Q: What is the target, and where does the binder sit on it?

A: It is a DUF551 domain-containing protein from Mesorhizobium, possibly just one domain of it. The site is mostly helical, a stretch of leucines, isoleucines and alanines bordered by charged residues and loops. All structures and binding effects described here are computed, not measured.

Q: The target's sequence is: MADRVTITEALQEALGLAKLAARLTGCRRDDDYVAGVRAKIEAAISFGIARPLDEYHEDYGFVTWWTWRDGAWLGEPSYIGSPNCSDWPGYPTHWTPHPEFPEAPQ

The starting design, a 94-residue helical minibinder, is: SPSFKERLAALAKKYEDDPEMQNILAAVGEGYEDDDDDELYAVFRRAFGDDKSRKEIVELILRLQKIILVEAVEQEDNPQMIKQYHRIIDEIFN

Co-folded model of the target and the binder:
Amino acid sequence: MADRVTITEALQEALGLAKLAARLTGCRRDDDYVAGVRAKIEAAISFGIARPLDEYHEDYGFVTWWTWRDGAWLGEPSYIGSPNCSDWPGYPTHWTPHPEFPEAPQ
Amino acid sequence: SPSFKERLAALAKKYEDDPEMQNILAAVGEGYEDDDDDELYAVFRRAFGDDKSRKEIVELILRLQKIILVEAVEQEDNPQMIKQYHRIIDEIFN
Repeated sequence: MADRVTITEALQEALGLAKLAARLTGCRRDDDYVAGVRAKIEAAISFGIARPLDEYHEDYGFVTWWTWRDGAWLGEPSYIGSPNCSDWPGYPTHWTPHPEFPEAPQ
Repeated sequence: SPSFKERLAALAKKYEDDPEMQNILAAVGEGYEDDDDDELYAVFRRAFGDDKSRKEIVELILRLQKIILVEAVEQEDNPQMIKQYHRIIDEIFN
């Protein structure tokens, strides 16, 4: 099979393996280590991996859009739209999930 | 993109000369759908006998995780994204 595997798909596979490993541990120290690995994979899925534009879907909602420019990644907020909008600027190449919003003001 | 079963088959072909990798890939393939923890352990115990502890079996599964992640990174074309992904993989396992 020559199909490409995305980093996001690979992280989901690794998450499944972490859950499998947790079912096989036999002591508290190994349980804690595997739980740490699982938590870091979950964080990477949520906050740490920029994904290519072709993995974006409107169901993901608000995201940060990334462009490589002048030797740095530049992030732009969700209000510039999405690739399906007629006024999409077209230059972002990657996205990350939006971080957890601050607690709403009272 | 390939299913997890197809990914395991591709890895089994790539690591055809590594009996330990063959054993862990086969055990994962048999066990990942099993909801019973005792049956899951029995699958891995049959694959490795008495010569590997639970800890050593878990360590092989973690090695497989790293292989899966690294191979996906190797398909990325952007060098700065490759660097970021390797940093994240290091944080997961170190």

What happens when binder Gly31 goes to Thr and Tyr85 to His?

A: Gly31 only grazes target Leu20, while Tyr85 rests on target Ile7 and Ile49 and hydrogen-bonds to the backbone of Ala50. The mutant is predicted to be tolerated, and the starting sequence stays the working design. Thr31 brushes Leu20 and Arg23, and the smaller His85 keeps only Ile7, so tyrosine's extra reach seems dispensable in this pairing.

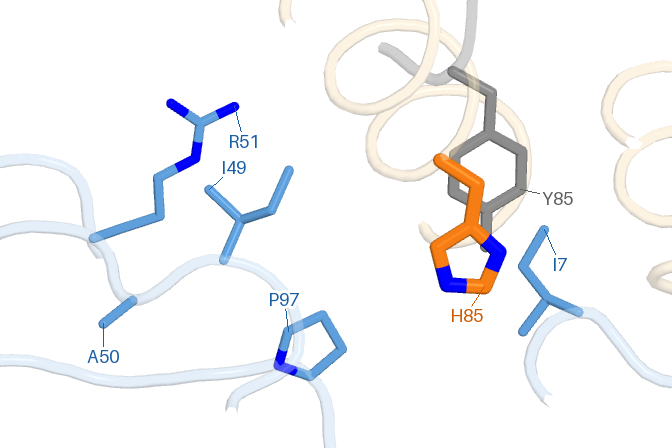
Tyr85 to His near target Ile7, Ile49 and Ala50, with the old side chain gray, the new one orange and target residues blue. Throughout, dashed lines are the polar contacts of just the one model drawn; only those that persist from model to model count as bonds in the text.

Q: What about Arg7 to Tyr with Asp37 to Phe?

A: Both form salt bridges: binder Arg7 with target Glu13, while also touching Val5, and binder Asp37 with target Arg23. Computed binding hardly moves, and neither edit is kept. Tyr7 lies against target Asp3 and Val5, and Phe37 against Leu20 and Arg23. Aromatic packing may make up for the lost charge pairs.

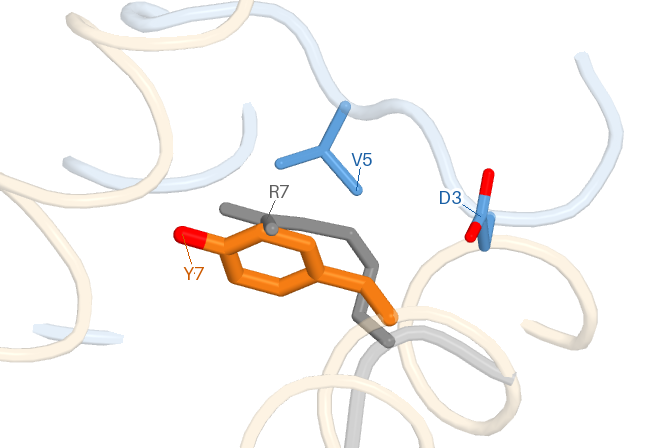
Arg7 to Tyr beside target Asp3 and Val5, with the old binder laid onto the new pose.

Q: And Leu40 to Ile?

A: Binder Leu40, in helix 3, nestles among target Leu20, Arg23 and Leu24. The edit is predicted to be harmless but is not adopted. Isoleucine meets the same residues, suggesting that this patch accepts a differently branched hydrophobic chain.

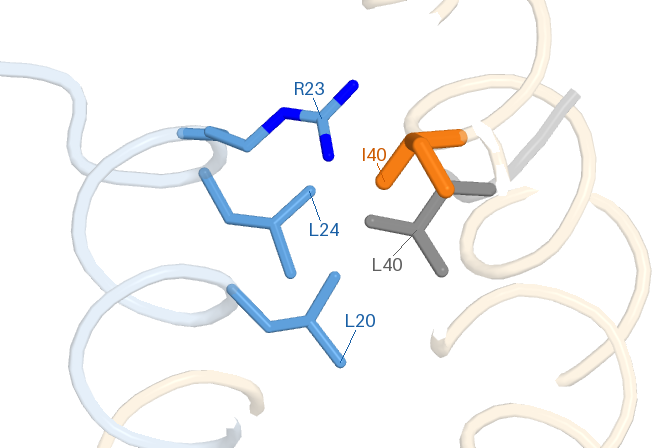
Leu40 to Ile among target Leu20, Arg23 and Leu24.

Q: How does Gln75 to Tyr with Glu91 to Asp fare?

A: Binder Gln75 hydrogen-bonds to the backbone of target Val5, and binder Glu91 bonds through its own backbone to target Lys40. Predicted binding stays about level, so the working design stands. Tyr75 bonds to the backbone of target Asp3 instead and lies along Asp3, Arg4 and Val5. Asp91 keeps the Lys40 bond, which needs no particular side chain.

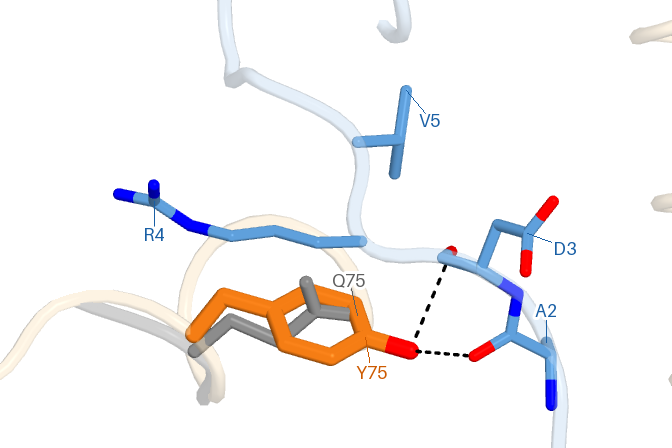
Gln75 to Tyr along target Asp3, Arg4 and Val5, with the old binder laid onto the new pose.

Q: What of Met81 to His with Ile92 to Met?

A: Both are in binder helix 5, where Met81 touches target Ala50 and His94, and Ile92 leans on target Lys40 and Ile41. The pair is predicted to weaken binding and is dropped. His81 finds no lasting partner. Met92 keeps its neighbours, but binder Phe93 loses its backbone hydrogen bond to target Tyr33. Either edit could be responsible.

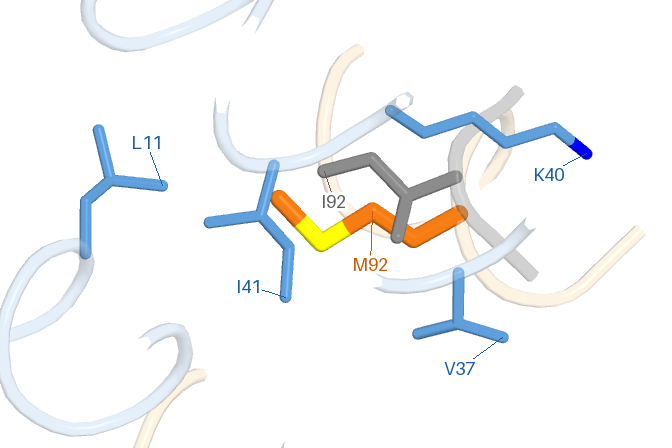
Ile92 to Met near target Leu11, Val37, Lys40 and Ile41.

Q: What does Glu6 to Gln do?

A: Binder Glu6, in helix 1, has no consistent contact with the target. Removing its charge is predicted to be tolerated, with no gain to carry forward. Glutamine is equally unengaged, which probably explains the indifference.

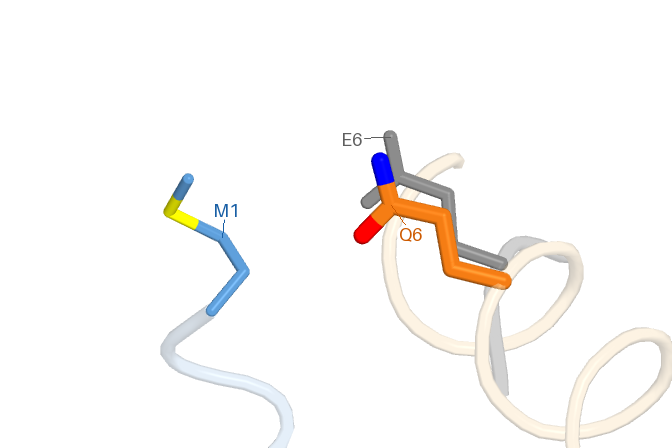
Glu6 to Gln, with target Met1 drawn.

Q: And Pro2 to Ala?

A: Binder Pro2 sits in the opening loop, against target Val5. Computed binding is essentially unchanged, and proline stays. Alanine lets go of Val5, so that contact appears to contribute little.

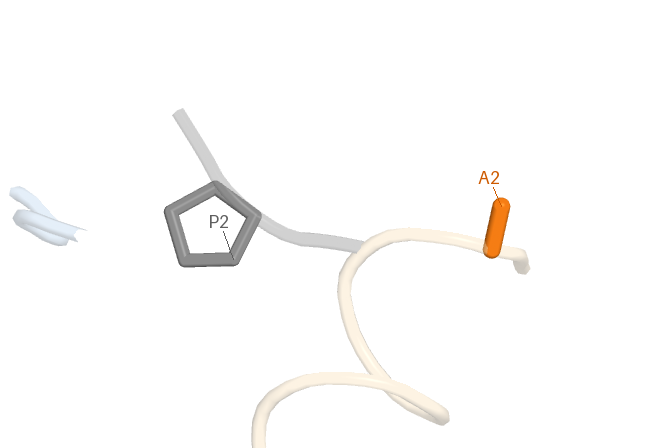
Pro2 to Ala, with the old binder laid onto the new pose and no target residue close enough to draw.

Q: Suppose Pro2 goes to Asn and Val28 to Leu?

A: Besides Pro2 on target Val5, this involves binder Val28, which contacts target Leu17 and Leu20 from helix 2. The mutant is predicted to be harmless and does not displace the working design. Asn2 makes no stable contact, and Leu28 meets both leucines, although binder Ile61 loses target Ala21. There seems to be room for a larger hydrophobic residue, without a clear reward.

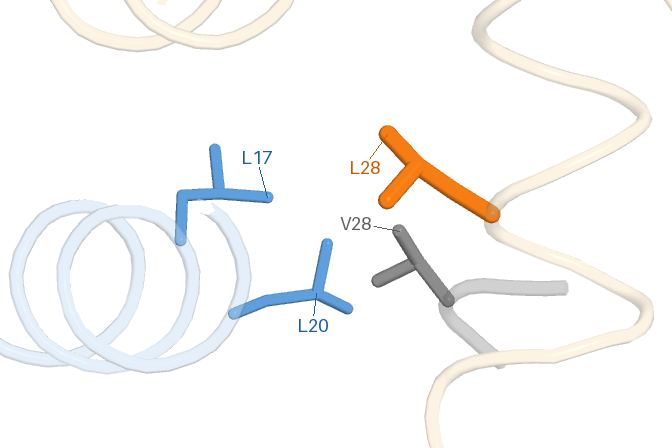
Val28 to Leu against target Leu17 and Leu20.

Q: What about Leu40 to Met?

A: This is again the binder leucine among target Leu20, Arg23 and Leu24. Methionine is predicted to be tolerated, and leucine is retained. The contacts are the same, so hydrophobic bulk probably matters more here than exact shape.

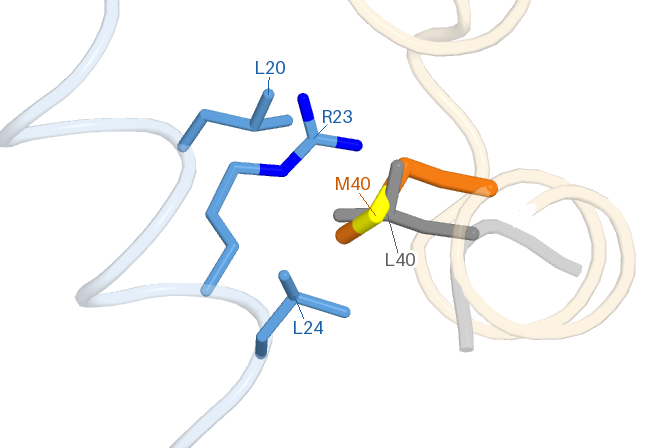
Leu40 to Met among target Leu20, Arg23 and Leu24.

Q: And Ile92 to Leu?

A: Binder Ile92 lies against target Lys40 and Ile41. Computed binding goes down, so isoleucine stays. Leucine touches the same residues, and binder Arg87 even gains a salt bridge to target Glu100, but the Phe93 bond to target Tyr33 disappears, as it does with Met92. Isoleucine's branching close to the backbone may seat this end of the binder better.

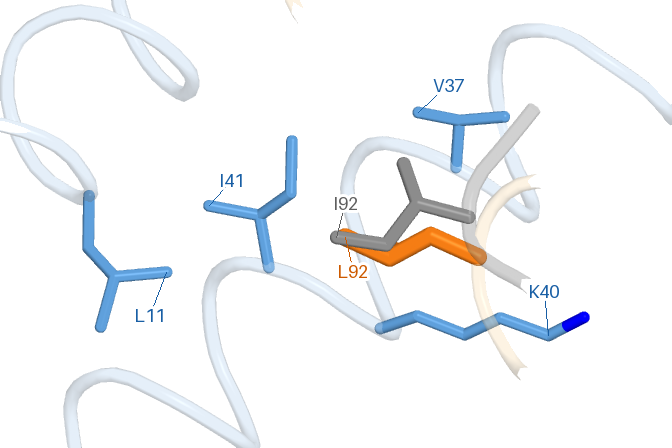
Ile92 to Leu near target Leu11, Val37, Lys40 and Ile41.

Q: What happens with Lys55 to Arg?

A: Binder Lys55, in helix 4, makes only glancing contact with target Asp30. The edit is predicted to strengthen binding, and this mutant becomes the working design. Arg55 forms a salt bridge with Asp30. The charge is the same, so the likely advantage is arginine's longer reach and its flat guanidinium group, which pairs well with a carboxylate.

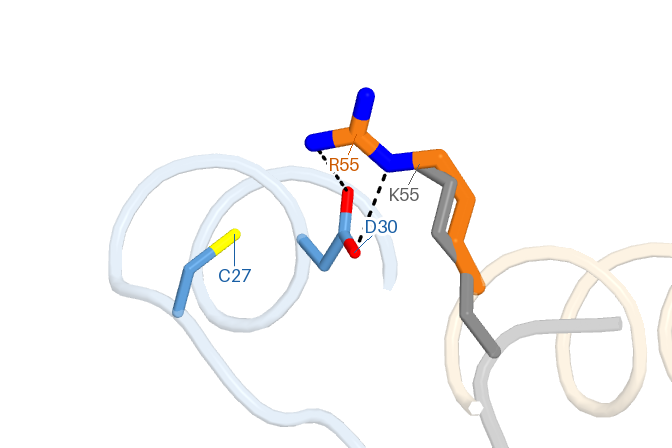
Lys55 to Arg near target Cys27 and Asp30.

Q: How about Leu40 to Glu with Ile68 to Ala?

A: Binder Leu40 covers target Leu20, Arg23 and Leu24, and binder Ile68 sits on target Ala10 and Glu13. The combination is predicted to be severely damaging and is discarded. Glu40 makes a salt bridge with Arg23 but abandons both leucines, Ala68 falls short of the target, and the bridge from Arg55 to target Asp30 is lost. A new charge pair apparently cannot repay so much hydrophobic packing, though the edits' shares are unknown.

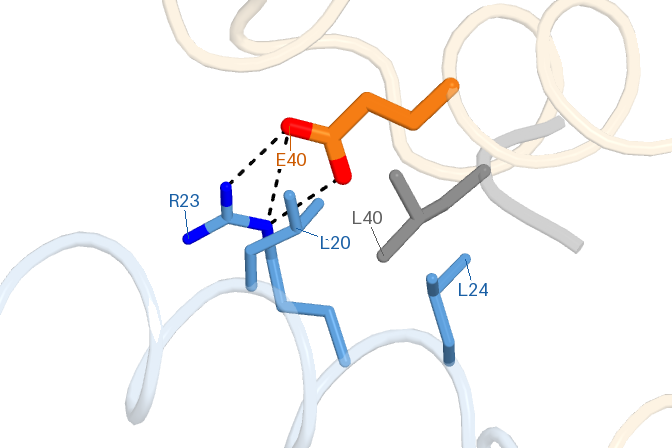
Leu40 to Glu among target Leu20, Arg23 and Leu24.

Q: And Phe4 to Asp with Ile68 to Tyr?

A: Binder Phe4 lies across target Glu13 and Leu17, and Ile68 on Ala10 and Glu13. These edits are predicted to diminish binding, so neither is kept. Asp4 puts a negative charge near Glu13, and binder Ser1, Pro2 and Arg7 all lose contacts. Tyr68 leaves Ala10 for Glu13 and Leu17. Repulsion may loosen the binder's first helix, but the bulky tyrosine could also contribute.

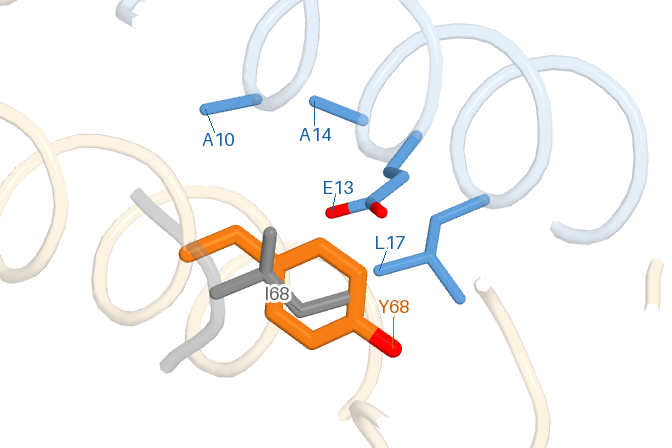
Ile68 to Tyr near target Ala10, Glu13, Ala14 and Leu17.

Q: What if Ile68 to Tyr comes with Tyr85 to Gln?

A: In the working design, binder Ile68 touches target Ala10 and Glu13, and Tyr85 touches target Ile7. Computed binding goes down sharply, and the mutant is set aside. Tyr68 holds only Glu13, Gln85 still reaches Ile7, and binder Val28 loses target Leu17. Both Tyr68 mutants give up Ala10, hinting that the ring fits poorly there, although neither isolates that edit.

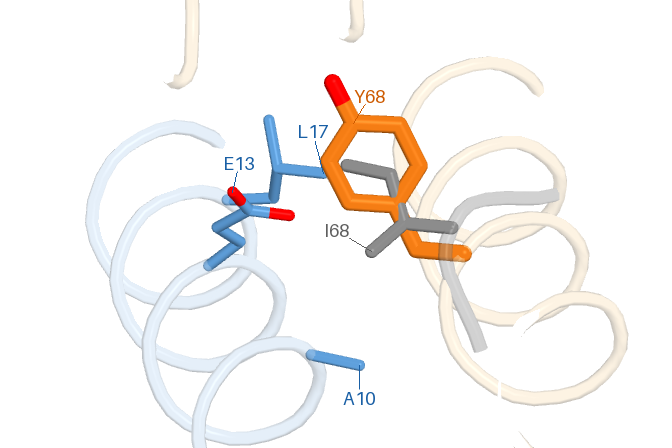
Ile68 to Tyr near target Ala10, Glu13 and Leu17.

Q: What about Leu69 to Glu with Gln84 to Asn?

A: Binder Leu69 fits against target Ala10, Leu11 and Ala14, while Gln84 has no regular target partner. The mutant is predicted to be very harmful and is not kept. Its placement on the target is too uncertain to describe new contacts. Forcing a charge into that nonpolar hollow is the likeliest cause, though an effect of Asn84 cannot be excluded.

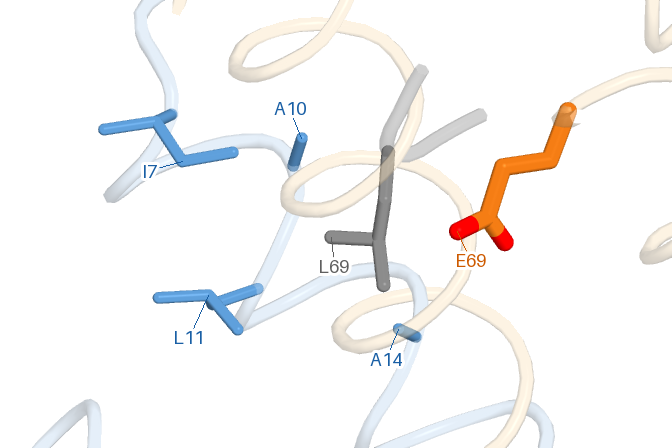
Leu69 to Glu near target Ile7, Ala10, Leu11 and Ala14, with the mutant laid onto the earlier design's pose.

Q: And Gly31 to Ala with Gln65 to Ala?

A: Binder Gly31 skims target Leu20. Binder Gln65 touches target Ala14 and Leu17 and hydrogen-bonds to the Ala14 backbone. Together the edits are predicted to boost binding, and both enter the working design. Ala31 still only skims Leu20, and Ala65 keeps both neighbours without the hydrogen bond. Binder Leu62 now reaches target Ala18 and Ala21, and Arg54 settles against Leu24. A smaller residue at 65 may let helix 4 sit closer, and alanine at 31 may steady helix 2, but their effects cannot be separated.

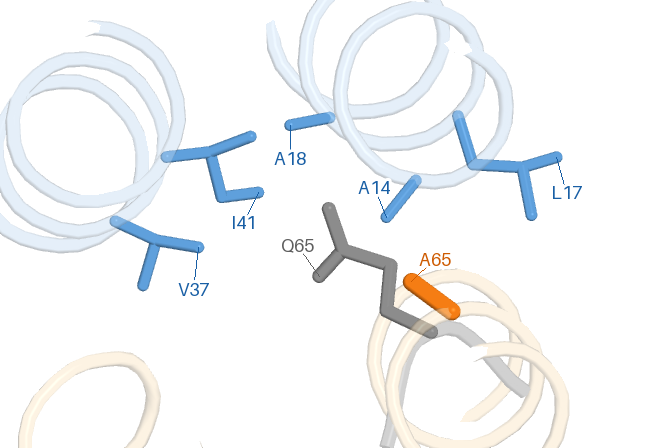
Gln65 to Ala near target Ala14, Leu17, Ala18, Val37 and Ile41.

Q: Which design comes out best overall?

A: The one carrying Gly31 to Ala, Lys55 to Arg and Gln65 to Ala. It is predicted to bind better than the start, with a confidently modelled interface. Its sequence is: SPSFKERLAALAKKYEDDPEMQNILAAVGEAYEDDDDDELYAVFRRAFGDDKSRREIVELILRLAKIILVEAVEQEDNPQMIKQYHRIIDEIFN

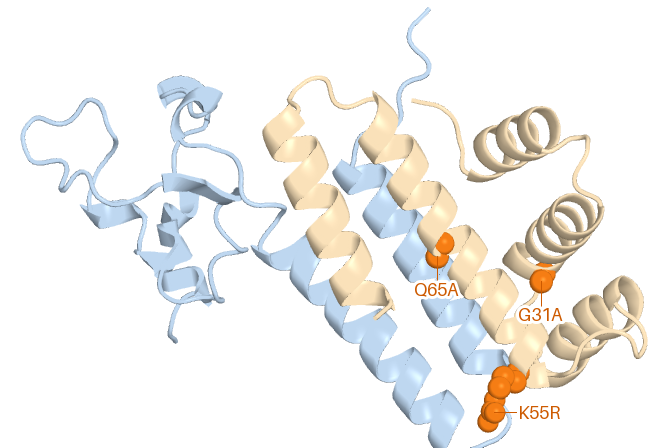
The whole final complex, with the target pale blue, the binder pale orange and side chains that differ from the start as orange spheres.

Q: So what does this target want from a binder?

A: The predictions favor hydrophobic cover along the target helix from Ile7 to Leu24. Binder helix 4 supplies much of it through Val58, Ile61, Leu62, Leu64, Ile68, Leu69 and Ala72, helped by Phe4, Val28, Leu40 and Phe44. Position 40 accepts leucine, isoleucine or methionine. Position 92 prefers isoleucine, for reasons that remain unclear, since the final design also lacks the Phe93 bond to target Tyr33. Arginine at 55 is favored for pairing with target Asp30, as are alanines at 31 and 65 together. Positions 2 and 6 look permissive, and the salt bridges at 7 and 37 can be traded jointly for aromatic packing.

On the evidence of paired edits, the predictions disfavor acidic residues at binder positions 4, 40 and 69, and replacing Ile68 with something much smaller or bulkier.